The target was a DUF4102 domain-containing protein from Campylobacter, or possibly one domain of it. Its binding site spanned strands, a helical stretch and nearby loops, and the binder was a 115-residue nanobody (VHH).

Target sequence: MLNDTKIKALKAKENKYHIADFDNLLLCVYPSGKKTFMFNYKCPKTLKYKRLTLGEYPILSLTNARKQKDNLKIQR

Starting nanobody: QVQLQESGGGLVQPGGSLRLSCAASGSILSDYTVGWYRQPPGKQREWVATILINGHIVYADSVKGRFAISRDNAKNTVYLQMNDLKPEDTAVYYCNARSDYHSSWGQGTQVTVSS

Here is the predicted structure of the unmutated complex.
Amino acid sequence: MLNDTKIKALKAKENKYHIADFDNLLLCVYPSGKKTFMFNYKCPKTLKYKRLTLGEYPILSLTNARKQKDNLKIQR
Amino acid sequence: QVQLQESGGGLVQPGGSLRLSCAASGSILSDYTVGWYRQPPGKQREWVATILINGHIVYADSVKGRFAISRDNAKNTVYLQMNDLKPEDTAVYYCNARSDYHSSWGQGTQVTVSS
Repeated sequence: MLNDTKIKALKAKENKYHIADFDNLLLCVYPSGKKTFMFNYKCPKTLKYKRLTLGEYPILSLTNARKQKDNLKIQR
Repeated sequence: QVQLQESGGGLVQPGGSLRLSCAASGSILSDYTVGWYRQPPGKQREWVATILINGHIVYADSVKGRFAISRDNAKNTVYLQMNDLKPEDTAVYYCNARSDYHSSWGQGTQVTVSS
């Protein structure tokens, strides 16, 4: 699981990479240093996963990203 | 790159309604995650509502049931319908459009809820 200390310590690399929180919430770290929350959504009709962009850390907080993920799990 | 312009803010009494618009140019807004954020006086910008590229909508708890986000693809515009406004909703409201590699903010529109 993530926390703000871990997120702030993450460094940009040559290629974007992902760090998992839980329940398919991901944080993507871009080469620019931008950090963006994503949700790995399983479409109930196709049964395929689709990665949805939620918003950029820290303006979208970890707490609110988790709330968005929880709401999106219900809307399935 | 997408450019965003918010409009529709103003002064309204408690219990009143406003509809904010986030008009986009330079790109198709339905290709972006579009979120509304607000900055109350003396506070940090906080998340309000989001419409995802697949059309799913999520709201902050403080506005759920009072605010409604929608998208009009023909007008390349996202709306925020704000009902039952309260003094606590006073803020500058910003829209944000985000894709994998691009992010744009509007300049904001002031909403003031006061007697």

Residues are numbered sequentially along each chain, not by an antibody scheme. At the start, the binder's CDR2 loop lay against target Tyr41, Leu52, Leu54 and Leu72, a largely hydrophobic patch. CDR1 and CDR3 met a more polar region around target Thr53 and Glu56, while the framework covered target Ile59, Leu60 and part of the helix. All structures and outcomes here were computed predictions, and none was tested by experiment.

## Variant 1: H56L

Binder His56, in CDR2, rested against target Tyr41 and Leu72. With leucine in its place, predicted affinity was higher, and this became the best design so far. Leu56 kept both contacts and added target Gln75, while binder Val58 reached target Asn71. A nonpolar side chain probably suited this patch better than the polar imidazole ring.

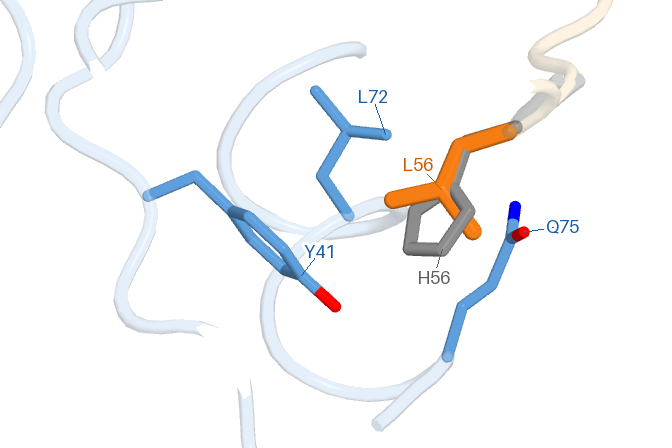
H56L, with the old side chain in gray, the new one in orange, and target Tyr41, Leu72 and Gln75 in blue. Each close-up shows one of several predicted models, with close polar atoms joined by dashes; the text counts only contacts that most of the models share.

## Variant 2: L56V and S103L

Valine replaced binder Leu56, which touched target Tyr41, Leu72 and Gln75, and leucine replaced CDR3 Ser103, which grazed target Lys34 and Glu56. The pair brought a large predicted loss and was dropped. The nanobody could not be placed reliably, and neither substitution could be blamed alone.

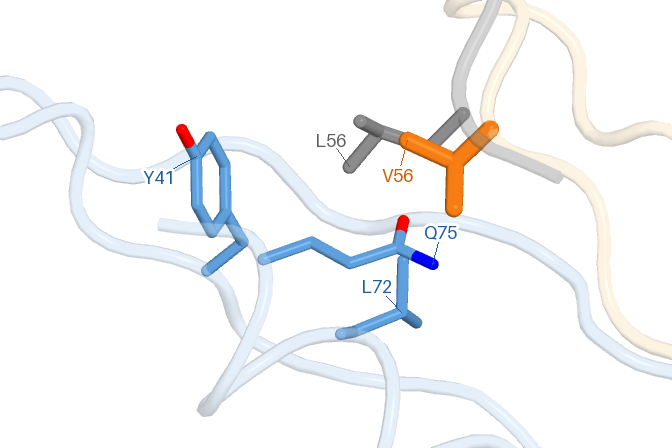
L56V beside target Tyr41, Leu72 and Gln75.

## Variant 3: L52F

Binder Leu52, in CDR2, sat among target Leu52, Leu54 and Leu72. Changing it to phenylalanine left predicted affinity about the same, so the variant was not kept. The ring met the same leucines. Elsewhere, binder Arg98 gained contact with target Gly55, while binder Thr33 and Leu56 lost target Leu54 and Tyr41, respectively. The patch seemed to accommodate the ring without net benefit.

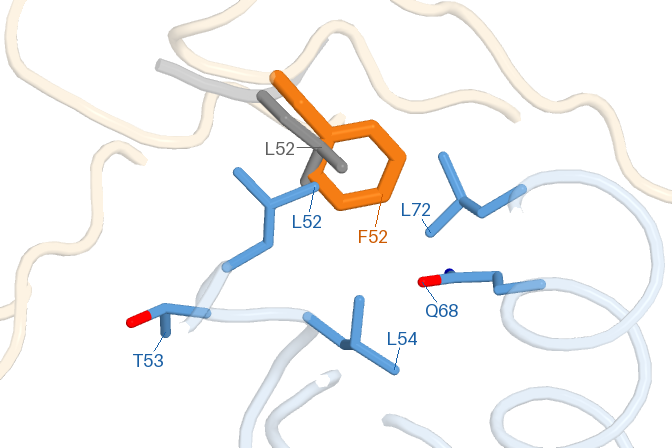
L52F among target Leu52, Thr53, Leu54, Gln68 and Leu72.

## Variant 4: L52F and N54L

Phenylalanine again replaced binder Leu52 among the target leucines, and leucine replaced CDR2 Asn54, which touched target Leu52. This variant outperformed the best design so far in silico, and both substitutions were carried forward. Phe52 kept the old partners, while binder Leu54 lay against target Tyr41 and Lys50. Only N54L distinguished this from variant 3, so it made the difference in the presence of Phe52, probably by covering the tyrosine ring and the lysine's hydrocarbon stem.

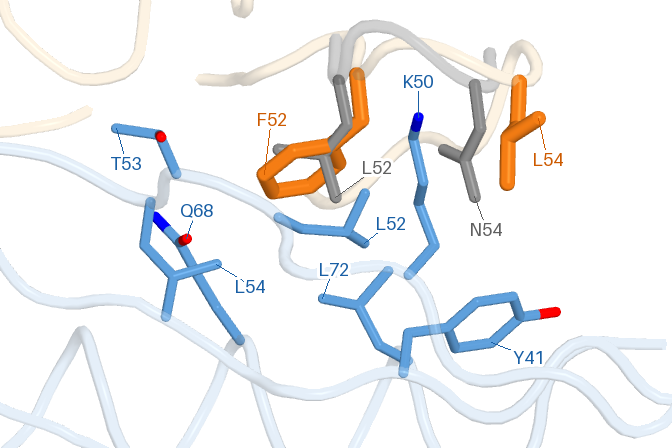
L52F and N54L with target Tyr41, Lys50, Leu52, Thr53, Leu54, Gln68 and Leu72.

## Variant 5: R98K

Binder Arg98, in CDR3, touched target Thr53, hydrogen-bonded to Thr36 and formed a salt bridge with Glu56, but also lay near the target's positively charged Lys34. Lysine here was predicted to destabilize the complex greatly and was not kept. No dependable arrangement of the complex emerged. Lysine may have retained the charge repulsion without reproducing arginine's compensating bonds.

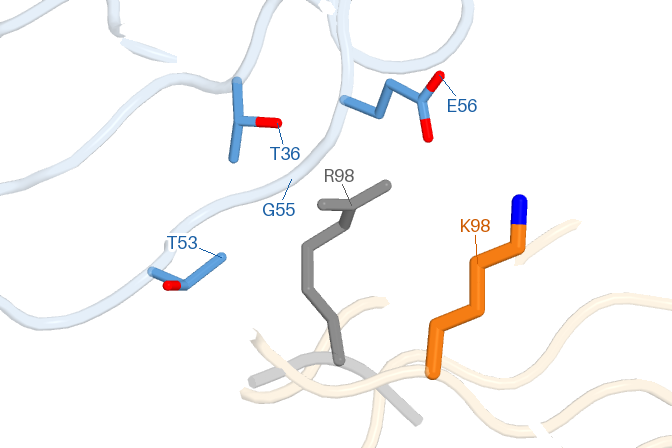
R98K near target Thr36, Thr53, Gly55 and Glu56.

## Variant 6: T33N

In CDR1, binder Thr33 leaned on target Thr53 and hydrogen-bonded to its backbone. Asparagine lowered predicted affinity, so threonine stayed. The hydrogen bond survived, but the packing against Thr53 did not, and binder Arg45 lost target Ile59. Threonine's compact shape probably fitted the strand more closely.

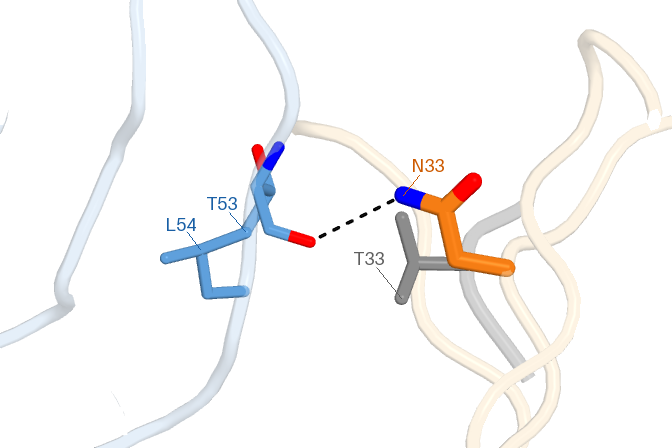
T33N beside target Thr53 and Leu54.

## Variant 7: I57F

Binder Ile57, in CDR2, hydrogen-bonded through its backbone to target Gln75. Phenylalanine made no clear difference in silico and was not adopted. The bond persisted, as was reasonable for an interaction that did not use the side chain.

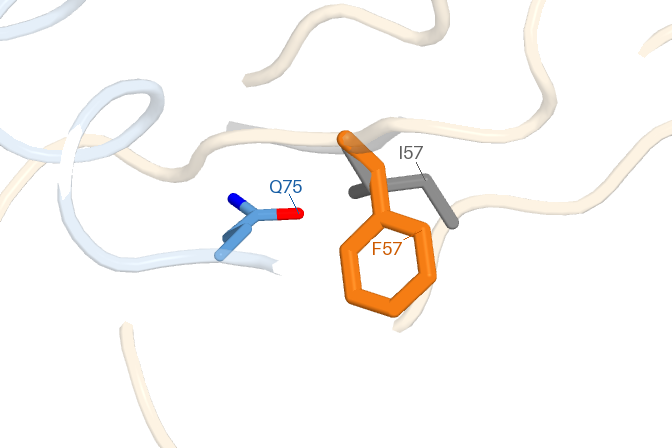
I57F with target Gln75.

## Variant 8: L56P and Y101R

Binder Leu56, against target Tyr41, Leu72 and Gln75, became proline, and CDR3 Tyr101, which brushed target Tyr30, became arginine. Predicted affinity was far lower, and both were discarded. Pro56 lost Gln75, and Arg101 found no lasting partner. Binder Lys64 gained a hydrogen bond to target Asn71, but binder Thr33 and Ile53 parted from target Thr53 and Leu52, respectively. Proline may have distorted CDR2, although the effects of the two substitutions could not be separated.

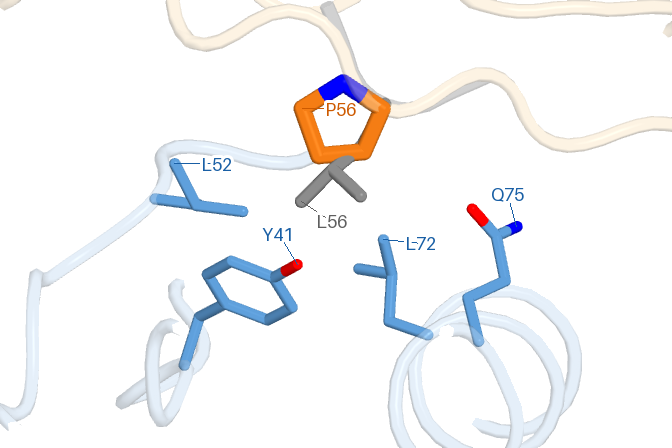
L56P with target Tyr41, Leu52, Leu72 and Gln75.

## Variant 9: L54N and L56H

Two binder leucines returned to their starting identities: Leu54, which touched target Tyr41 and Lys50, and Leu56, which touched target Tyr41, Leu72 and Gln75. The result was a large predicted loss, so the leucines remained. Asn54 met target Leu52, and His56 touched target Leu72 and hydrogen-bonded to Gln75. Neither reached Tyr41, suggesting that nonpolar cover there was worth more than the added hydrogen bond.

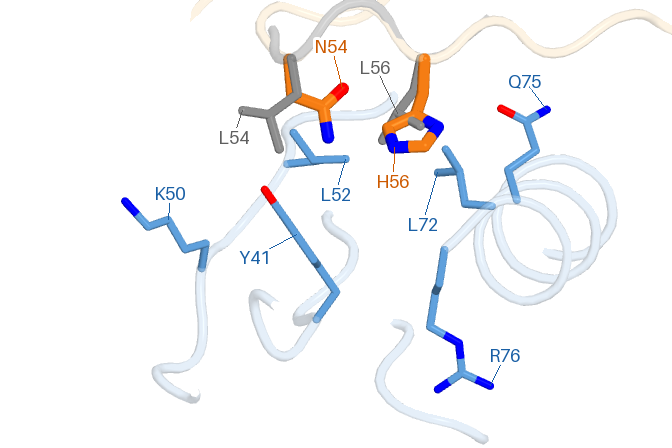
L54N and L56H with target Tyr41, Lys50, Leu52, Leu72, Gln75 and Arg76.

## Variant 10: V58W

Binder Val58, in CDR2, nestled against the target helix at Gln68, Asn71 and Leu72. The tryptophan variant underperformed severely in silico and was set aside. Its position on the target was uncertain, perhaps because the bulky indole could not fit where valine had.

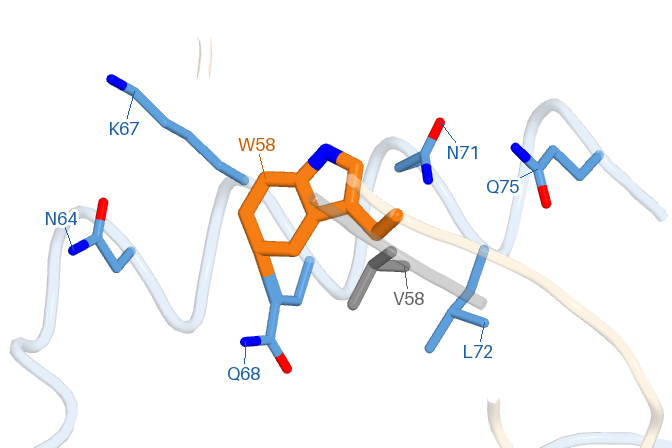
V58W near target Asn64, Lys67, Gln68, Asn71, Leu72 and Gln75.

## Variant 11: F52K

Lysine replaced binder Phe52, which contacted target Leu52, Leu54 and Leu72. Predicted affinity fell steeply, and phenylalanine was retained. The modelled complex was too uncertain to show contacts, but burying a charge among leucines would probably have been costly.

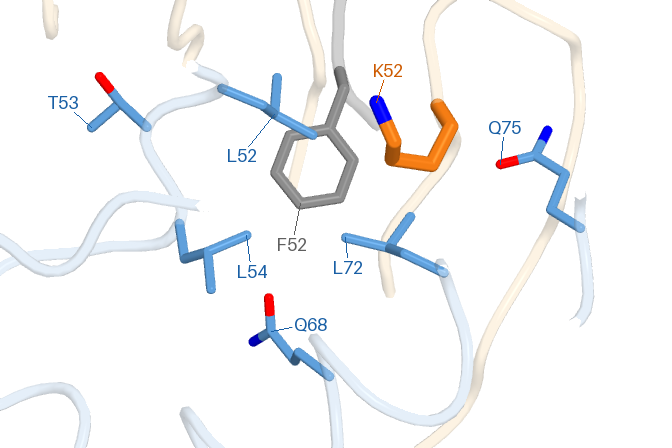
F52K with target Leu52, Thr53, Leu54, Gln68, Leu72 and Gln75.

## Variant 12: F52W

Binder Phe52, in the same leucine cluster, was next changed to tryptophan. This was predicted to destabilize the complex strongly and was rejected. Trp52 kept the leucines, reached target Gln68 and hydrogen-bonded to the backbone of target Thr53. However, binder Thr33 lost its hold on Thr53, and binder Ile53 lost target Leu52. The larger ring apparently made its new contacts at its neighbors' expense.

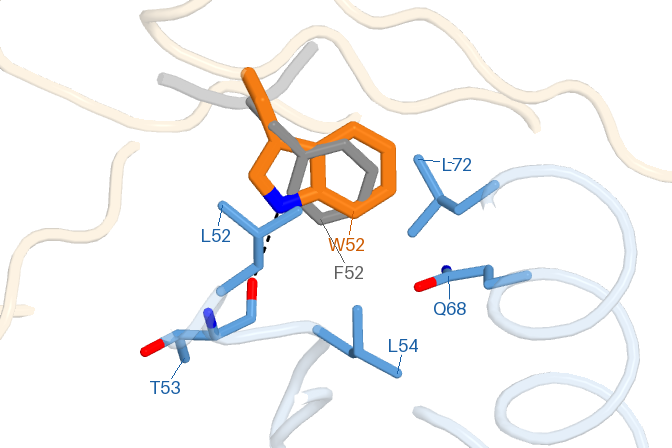
F52W among target Leu52, Thr53, Leu54, Gln68 and Leu72.

## Variant 13: R98A

Binder Arg98, which contacted target Thr36, Thr53 and Glu56 and lay close to Lys34, was shortened to alanine. A predicted gain followed, making this the best design so far. Ala98 only skimmed target Thr53, so the salt bridge and hydrogen bond were gone, along with the like charge beside Lys34. Relief from repulsion, or from the cost of stripping water from a charge, may have outweighed the lost bonds. That reading also fitted the predicted loss with lysine, which kept the charge.

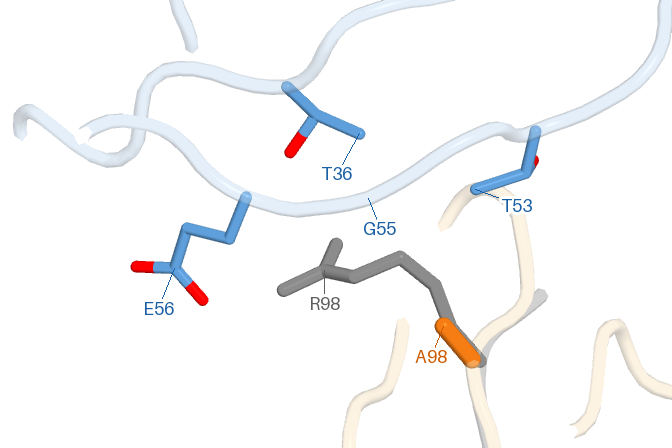
R98A near target Thr36, Thr53, Gly55 and Glu56.

## Variant 14: V58Y

Tyrosine replaced binder Val58, which touched target Gln68, Asn71 and Leu72. Predicted affinity was much lower, and valine stayed. As with tryptophan, the binder had no trustworthy placement, strengthening the inference that the helix left little room for a large ring.

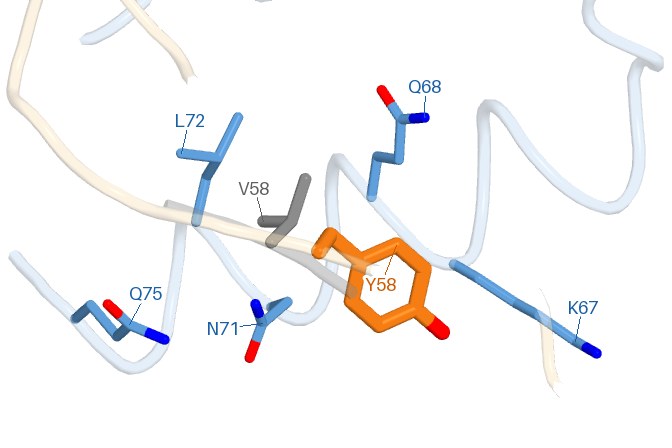
V58Y beside target Lys67, Gln68, Asn71, Leu72 and Gln75.

## Variant 15: T33S

Binder Thr33, which touched target Thr53 and bonded to its backbone, became serine. The variant performed about equally in silico and was not carried forward. Ser33 preserved both interactions, although binder Leu54 lost a contact it had by then made with target Leu52. A small hydroxyl-bearing side chain seemed sufficient here.

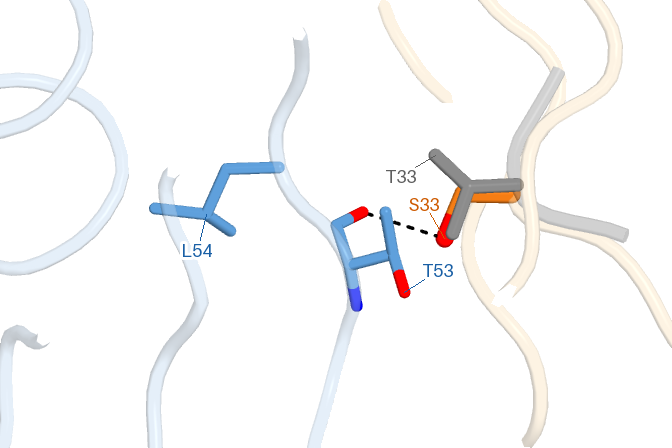
T33S beside target Thr53 and Leu54.

## Variant 16: L54M and I57D

Methionine replaced binder Leu54, which lay against target Tyr41, Lys50 and Leu52, and aspartate replaced binder Ile57, whose backbone bonded to target Gln75. Together they gave a predicted loss and were dropped. Met54 no longer touched Leu52, while Asp57 kept the backbone bond. Poorer packing, the new charge or both could have been responsible.

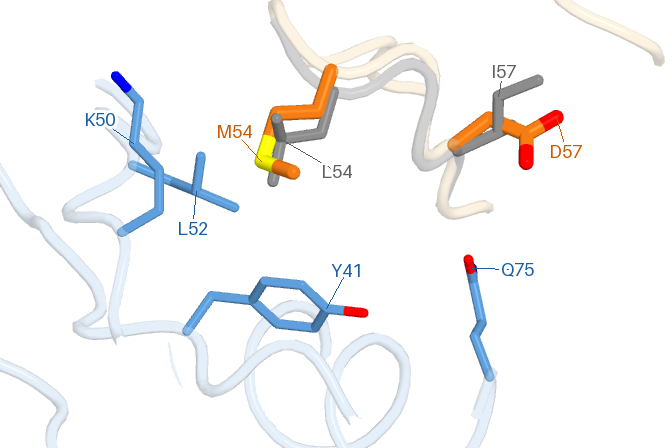
L54M and I57D with target Tyr41, Lys50, Leu52 and Gln75.

## Variant 17: L56N

Binder Leu56, in contact with target Tyr41, Leu72 and Gln75, became asparagine, which is similar in size but polar. It underperformed in silico, so leucine was kept. Asn56 retained Leu72 and hydrogen-bonded to Gln75 but lost Tyr41, while the backbone of binder Tyr101 gained a bond to target Lys34. Again, added hydrogen bonds apparently failed to replace nonpolar contact with the tyrosine.

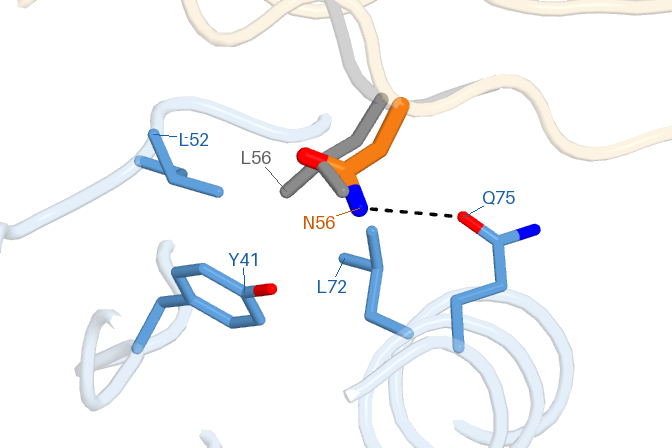
L56N with target Tyr41, Leu52, Leu72 and Gln75.

## Variant 18: S103N

Binder Ser103, which made only glancing contact with target Glu56, became asparagine. Predicted affinity was essentially unchanged, and serine stayed. Asn103 formed a hydrogen bond to Glu56, which may have done little more than replace bonds to water.

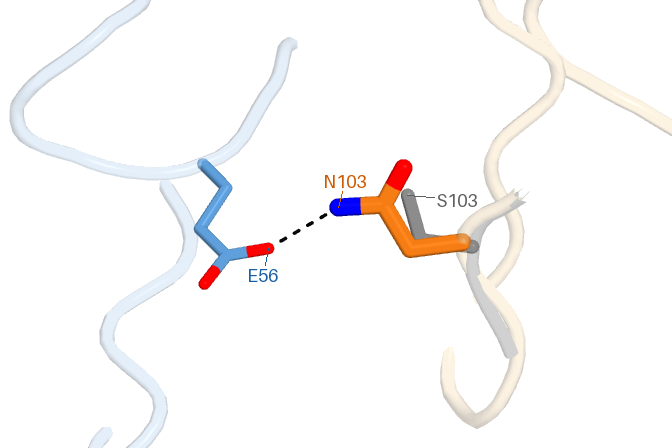
S103N with target Glu56.

## What the predictions favored

The best design overall was variant 13, carrying L52F, N54L, H56L and R98A. Its predicted affinity was far higher than that of the starting nanobody, and its interface was modelled with confidence.

Final sequence: QVQLQESGGGLVQPGGSLRLSCAASGSILSDYTVGWYRQPPGKQREWVATIFILGLIVYADSVKGRFAISRDNAKNTVYLQMNDLKPEDTAVYYCNAASDYHSSWGQGTQVTVSS

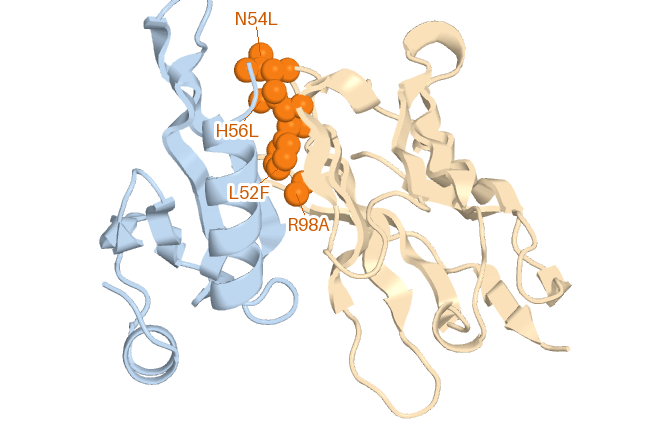
The whole final complex, with the target in pale blue, the binder in pale orange and the side chains that differ from the start as orange spheres.

The predictions favored a hydrophobic, closely fitted CDR2. Binder position 52 accepted leucine or phenylalanine against the target's leucine cluster, leucines at 54 and 56 covered target Tyr41, and a small valine at 58 suited the helix. Binder position 57 contributed through its backbone and tolerated phenylalanine. Outside CDR2, threonine or serine at binder position 33 held target Thr53, and small, neutral alanine was preferred at binder position 98.

Other binder residues supported the modelled interface but were never varied. Tyr37, Arg45 and Trp105 surrounded target Ile59, Trp47 met target Leu60, Asn64 and Gln68, and Asp61 paired with target Lys67. Binder Ile53 touched target Leu52, and binder Asp100 bonded to target Tyr30 and Thr53.

On the binder, the predictions disfavored lysine or tryptophan at 52, large aromatic rings at 58, asparagine at 33, positive charge at 98, and polar replacements for the leucines at 54 and 56. Across these variants, they rewarded nonpolar side chains of fitting size more than additional hydrogen bonds.